# Mutating a minibinder against a Chloroflexota carrier domain-containing protein

Target, a carrier domain-containing protein from Chloroflexota (possibly a single domain): MDRTKELTNFVESELAKGRKSNIKPDDDLLSEGIIDSLGILQLVSFIEEKFNIQVDDEDVVLENFQSIASLNNFLSAK

Starting binder, 72 residues: QEDFLLEILKEAAKKIIKEANEEGEEEVEELLYAPPGDLYYYFDSFFKRTGITSPRIVERVFRVIRRIIKEL

Structure prediction before any mutation:
């Protein structure tokens, strides 16, 4: 299942709040300052609520949250 | 790795502690010593401000807050 648009919309509107628009799937969310540590927790809450996918502690790693594409790939494997 | 998640939780906890300190020393003591019912009140307010709705994440942030305060 492709969740790229939903993830991008949430990140742009709720986490970046206008600081960044037109976020590309390969954009590095943390190094570019698009999201911060609190944003990671907000994103996990969104994923669990919106997609009914449980994000385990072991899943919260940089590789999974580095970009929208990385996150979508992780969720597709669940 | 566990260090990534723990660092994220610590940063969130520090932000909450900073906000409590700005409101007064009593708020910090409530975070450390409050009965369980009062802790729910604190986390409910945090939910409203941040949109963090996962009870599991909120519990983890709470545990980190008390660890940080205890080390101070």
């Amino acid at each position: 299942m492709d969740r790229t648009k939903e993830l991008t919309n949430f990140v742009e509107s709720e986490l970046a709040k206008g600081r960044k628009s037109n976020i590309k799937p390969d954009d590095d969310l943390l190094s570019e300052g698009i999201i911060d540590s609190l944003g990671i927790l907000q994103l996990v809450s969104f994923i669990e609520e919106k997609f009914n996918i449980q994000v385990d502690d072991e899943d919260v790693v940089l590789e999974n949250f580095q970009s929208i594409a990385s996150l979508n790939n992780f969720l597709s494997a669940k | 790795q566990e260090d990534f998640l723990l660092e994220i939780l610590k940063e969130a906890a520090k932000k909450i502690i900073k906000e409590a300190n700005e409101e007064g020393e009593e708020e910090v003591e409530e975070l450390l010593y409050a009965p369980p019912g009062d802790l729910y009140y604190y986390f409910d307010s945090f939910f409203k401000r941040t949109g963090i709705t996962s009870p599991r994440i909120v519990e983890r942030v709470f545990r980190v807050i008390r660890r940080i305060i205890k080390e101070l």

The site centred on the target's hydrophobic L38, I40, L41 and V44, beside a patch formed by V60, V61 and L62. Binder helix 1 lay across this surface, while binder residues 50 to 60 reached target L41, V44 and a polar rim of Q42, S45, E48, E49 and D57. All structures and binding outcomes here were computed, not measured.

Each candidate was made from the best design so far, called the reference.

## 1. I8S + S54T

Relative to the starting design, I8S + S54T weakened the predicted interaction. Binder I8 had packed against target S37, I40 and L41, while binder S54 hydrogen-bonded to target S45 and E48. The candidate could not be placed reliably. Serine may have been too small and polar for position 8, although either mutation could have been responsible.

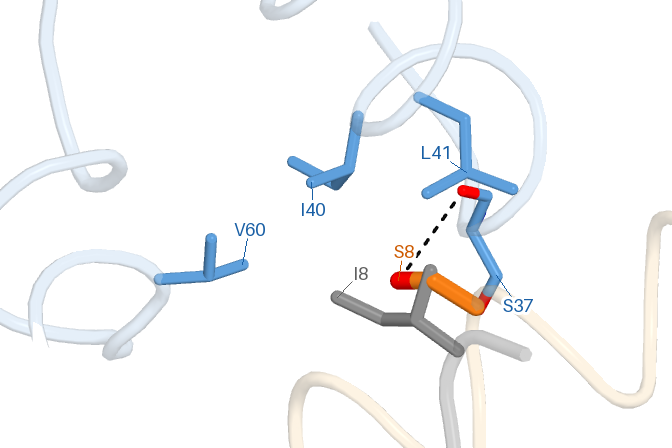
I8S beside target S37, I40, L41 and V60, with the old side chain gray, the new one orange and target residues blue. Dashes in these pictures mark polar contacts in a single prediction; a bond that most other predictions lack is treated as absent in the text.

## 2. L5K + R56A

Against the reference, L5K + R56A lost heavily on predicted affinity. Binder L5 had rested on target D57 and V60, and binder R56 had formed salt bridges with target E48 and D57. No dependable binding mode emerged. One plausible cost was placing charged lysine against hydrophobic target V60.

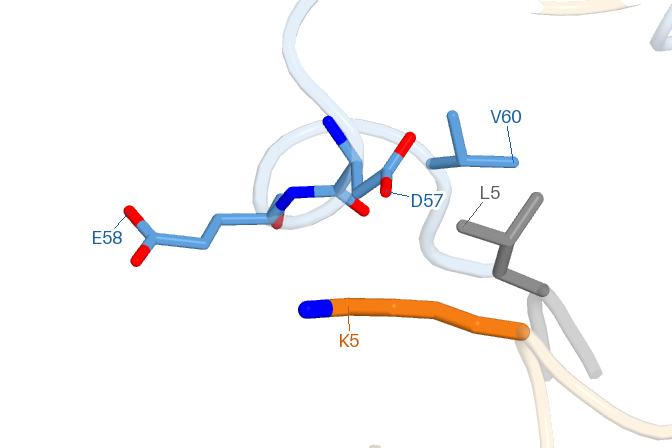
L5K with target D57, E58 and V60.

## 3. F4P + L5M + I52M + R56Y

F4P + L5M + I52M + R56Y gave what was predicted to be a poorer binder. Its placement was uncertain. Binder F4 had covered target L30, V60, V61 and L62, and binder I52 had met target L38, L41 and Q42. Proline removed an aromatic ring and may have distorted helix 1, but its effect was inseparable from the other mutations.

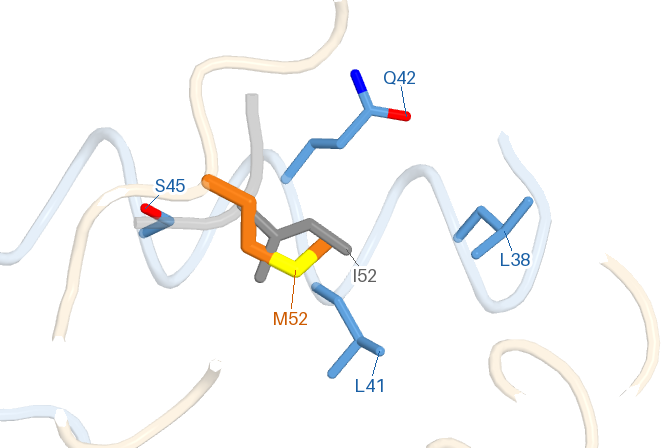
I52M with target L38, L41, Q42 and S45.

## 4. I8V + T50L

I8V + T50L strengthened the modelled interaction and became the reference. Binder V8 preserved the packing against target S37, I40 and L41. Binder L50 kept the backbone hydrogen bond to target Q42 and also reached target L38, as binder A12 and I16 now did. Fuller burial of that leucine probably helped.

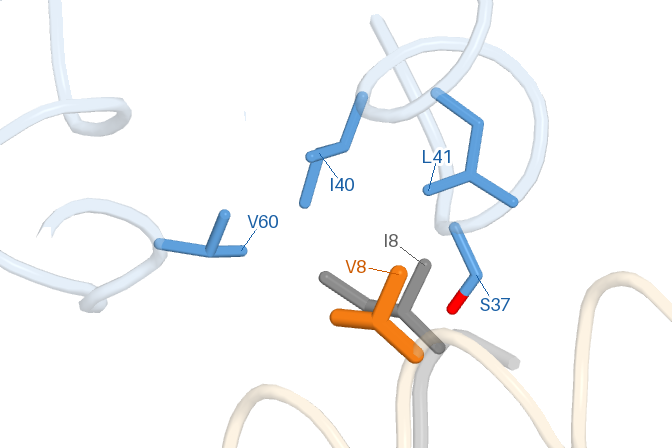
I8V with target S37, I40, L41 and V60.

## 5. F4Y + A12L + R60Y

F4Y + A12L + R60Y roughly tied on computed affinity and was not kept. Binder Y4 and L12 retained their predecessors' partners, while Y60 replaced a salt bridge to target D57 with a hydrogen bond and packing. Binder K15 and I16 lost contact with target L38. The new side chains apparently offered no net advantage.

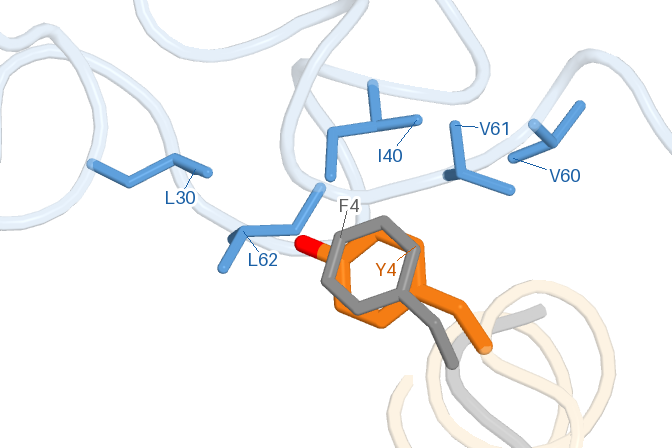
F4Y with target L30, I40, V60, V61 and L62.

## 6. Q1F + L50V

With Q1F + L50V, the design was expected to bind less well than the reference. Binder Q1 had touched target V61, but phenylalanine found no lasting partner. Binder V50 lay against target Q42 and kept its backbone bond, yet neither it nor binder I16 reached target L38. Valine may have been too short to cover that leucine.

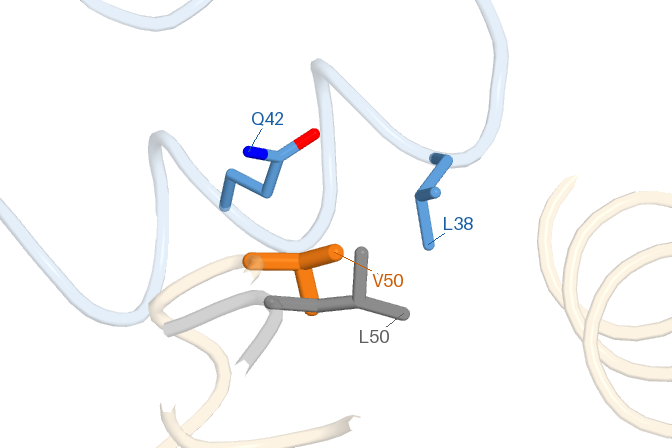
L50V with target L38 and Q42.

## 7. L5F + F46I + R60Q

L5F + F46I + R60Q made the predicted interaction stronger and was carried forward. Binder F5 met target D57 and V60, as leucine had, and binder Q60 hydrogen-bonded to that aspartate in place of a salt bridge. Position 46 stayed outside the interface. Binder A12 gained target S37, while binder L50 lost target L38. No single mutation could be credited.

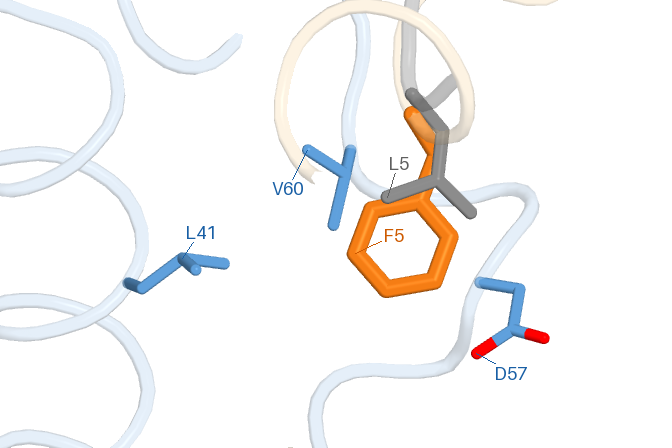
L5F with target L41, D57 and V60.

## 8. F5L + I52T + I57P + Q60H

F5L + I52T + I57P + Q60H fell far behind on modelled affinity. Binder L5 kept the same partners, but T52 only grazed target L41, where isoleucine had packed against both L41 and Q42. Binder P57 gave up target L41 and V44, and binder H60 gave up target D57. The backbone bond from binder T53 to target S45 also disappeared. Lost hydrophobic cover and a proline within helix 4 were likely causes.

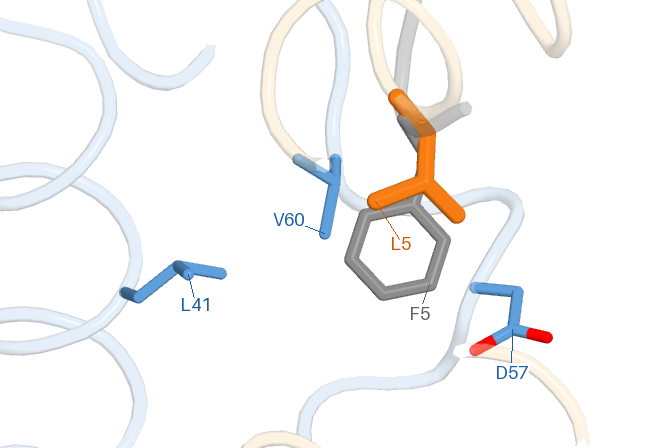
F5L with target L41, D57 and V60.

## 9. F5T + A12M

F5T + A12M was predicted to make a much poorer binder. Binder F5 had covered target D57 and V60, with binder A12 close against target S37 and L38. The new complex was too uncertain to interpret, though threonine offered less hydrophobic surface and methionine may have crowded helix 1.

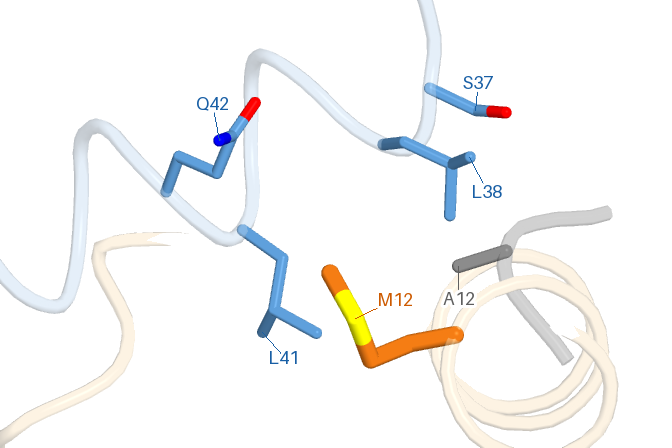
A12M with target S37, L38, L41 and Q42.

## 10. K15Q + E19I + R56S

Relative to the reference, K15Q + E19I + R56S strengthened the computed interaction and was adopted. Binder Q15 replaced a salt bridge to target D36 with a hydrogen bond. Binder I19 newly brushed target L38, and binder L50 regained it. Binder S56 surrendered the salt bridges to target E48 and D57 and a bond to the target V55 backbone. Those links were evidently dispensable here, perhaps offset by better burial of target L38.

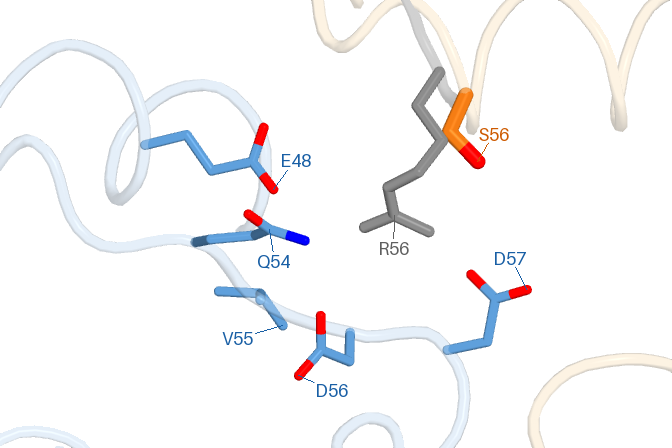
R56S with target E48, Q54, V55, D56 and D57.

## 11. D3T + S54N

D3T + S54N lost by a wide margin on predicted affinity. Binder D3 had no stable target partner, whereas binder S54 had bonded to target E48 and, through a backbone hydrogen bond, to target S45. Asparagine may have fitted this loop poorly, but no trustworthy complex was available to confirm it.

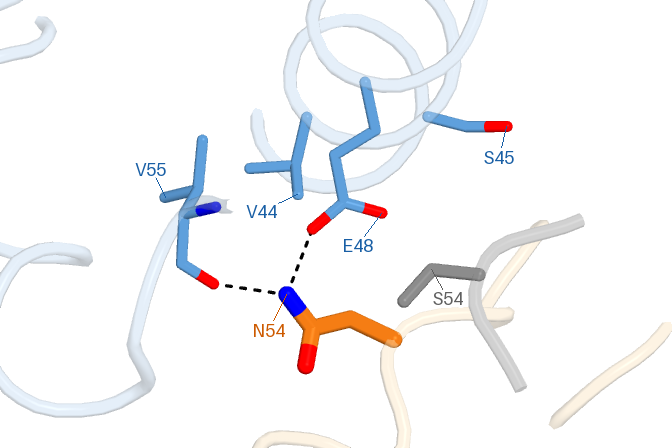
S54N with target V44, S45, E48 and V55.

## 12. E7R + A34L + R63E

E7R + A34L + R63E yielded a better predicted binder, which became the reference. Binder position 7 still only skimmed target S37, and positions 34 and 63 remained off the interface. Binder E11 gained a hydrogen bond to target S37, but the mutated residues' own contacts did not explain the improvement.

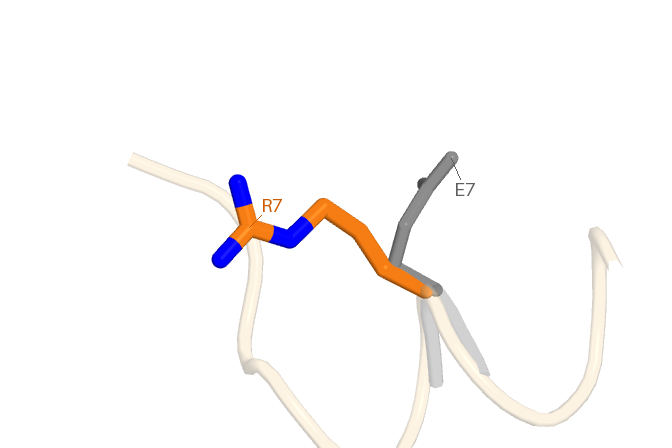
E7R, with no target residue near enough to draw.

## 13. F4K + Q15N + L50T

F4K + Q15N + L50T greatly weakened the modelled interaction and left the binder's position unresolved. Binder F4 had covered target I40, V60, V61 and L62, a hydrophobic patch ill suited to lysine. Binder Q15 had bonded to target D36 and the L38 backbone, and binder L50 had packed against that leucine. Their shorter replacements may have added to the loss.

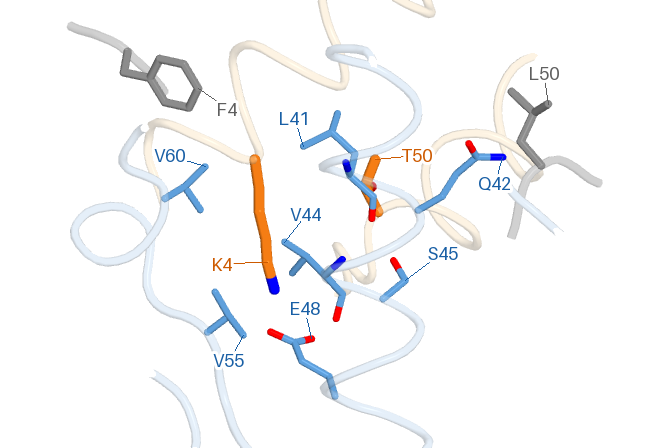
F4K + L50T laid onto the earlier design's pose, with target L41, Q42, V44, S45, E48, V55 and V60.

## 14. E11T + G51Y + T53Y

Against the reference, E11T + G51Y + T53Y lost badly on computed affinity. Binder E11 had hydrogen-bonded to target S37. Binder G51 and T53 had made backbone bonds to target S45, with the threonine also reaching target E49. No credible arrangement emerged; two bulky rings may have disrupted the loop.

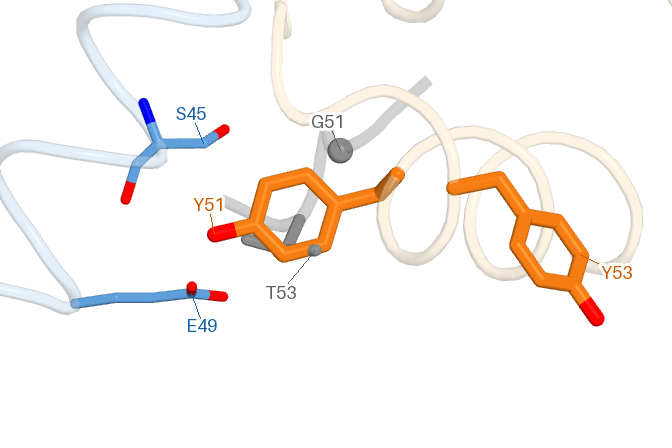
G51Y + T53Y laid onto the earlier design's pose, with target S45 and E49.

## 15. K18D + E30Q + Y41E + S45R

K18D + E30Q + Y41E + S45R in the binder was expected to improve binding and was carried forward. None of these positions held a persistent target contact before or after, so contacts left the gain unexplained. An effect on helix stability or charge distribution was possible.

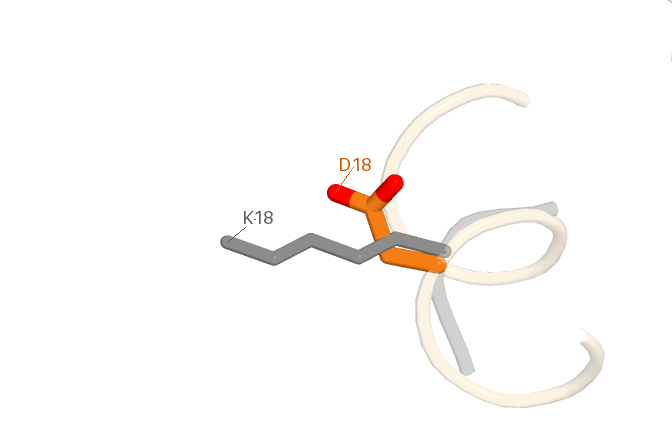
K18D, with no target residue near enough to draw.

## 16. F4Y + R7W + A12L

F4Y + R7W + A12L made the predicted interaction much weaker. Binder Y4 kept its partners, but W7 and L12 no longer touched target S37. Although binder I52 gained target L38, binder E11 and Q15 lost their hydrogen bonds to target D36, S37 and L38. F4Y and A12L had been tolerated in candidate 5, suggesting that tryptophan or the changed surrounding sequence mattered.

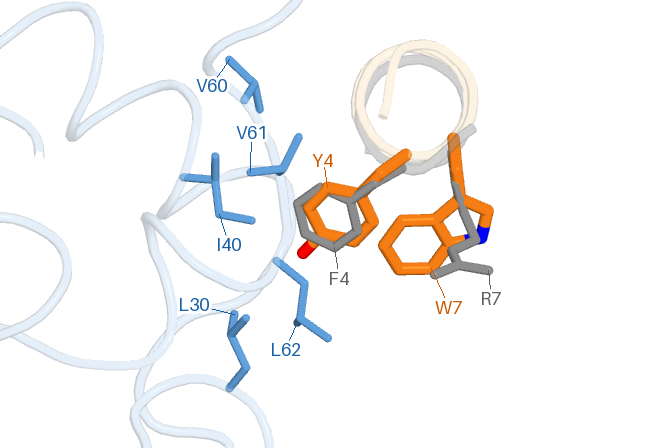
F4Y + R7W with target L30, I40, V60, V61 and L62.

## 17. F5L + Q15M

F5L + Q15M came out about level on modelled affinity, and the reference stood. Binder L5 retained target D57 and V60. Binder M15 packed against target D36 and L38, perhaps compensating for glutamine's lost hydrogen bonds.

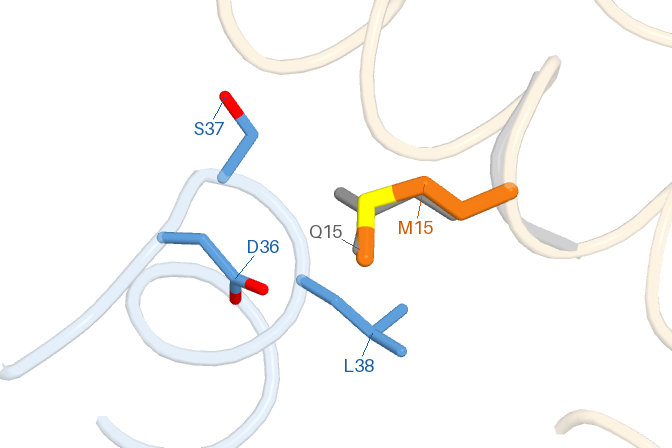
Q15M with target D36, S37 and L38.

## 18. E22A + V61A

E22A + V61A was predicted to be on par with the reference and was not retained. Binder position 22 made no lasting contact either way, and binder V61 had only brushed target L41, so alanine apparently removed little of value.

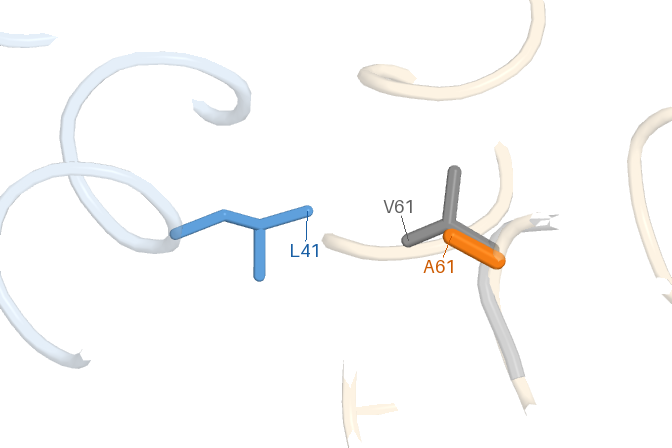
V61A with target L41.

## The final design and what the target favored

Candidate 15 was the best overall, combining its mutations with those of candidates 4, 7, 10 and 12. It was predicted to bind far better than the starting design, through a confidently modelled interface.

Final binder: QEDFFLRVLKEAAKQIIDIANEEGEEEVEQLLYLPPGDLYEYFDRIFKRLGITSPSIVEQVFEVIRRIIKEL

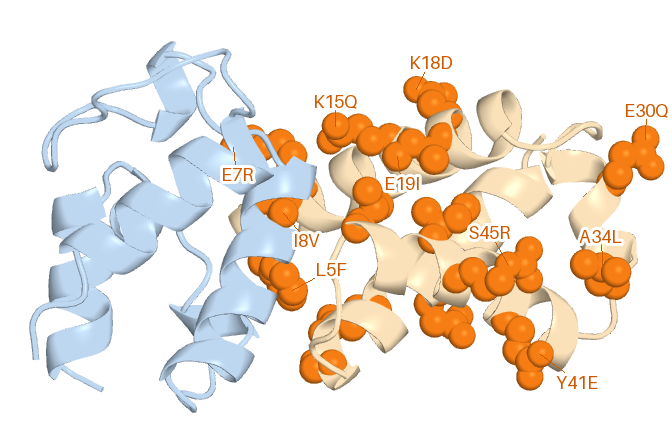
The final complex, with the target pale blue, the binder pale orange and side chains that differ from the start as orange spheres.

The predictions favored broad hydrophobic cover. Binder F4 and a large nonpolar residue at position 5 covered the patch around target V60. Binder V8, I52 and I57 surrounded target L41, while binder A12, I16 and L50 enclosed target L38.

At the rim, they favored hydrogen-bonding side chains: binder E11, Q15 and Q60 met target S37, D36 and D57 respectively, although methionine appeared tolerable at position 15. Small hydroxyl-bearing residues at binder positions 53 and 54 suited target S45, E48 and E49. Despite the rim's acidity, salt bridges were not required.

The mutations to avoid, each inferred from candidates with several changes, were charged or small polar residues at binder positions 4, 5, 8 and 52, shorter side chains at 50, proline in the contacting helices, and added bulk in the loop from 51 to 54.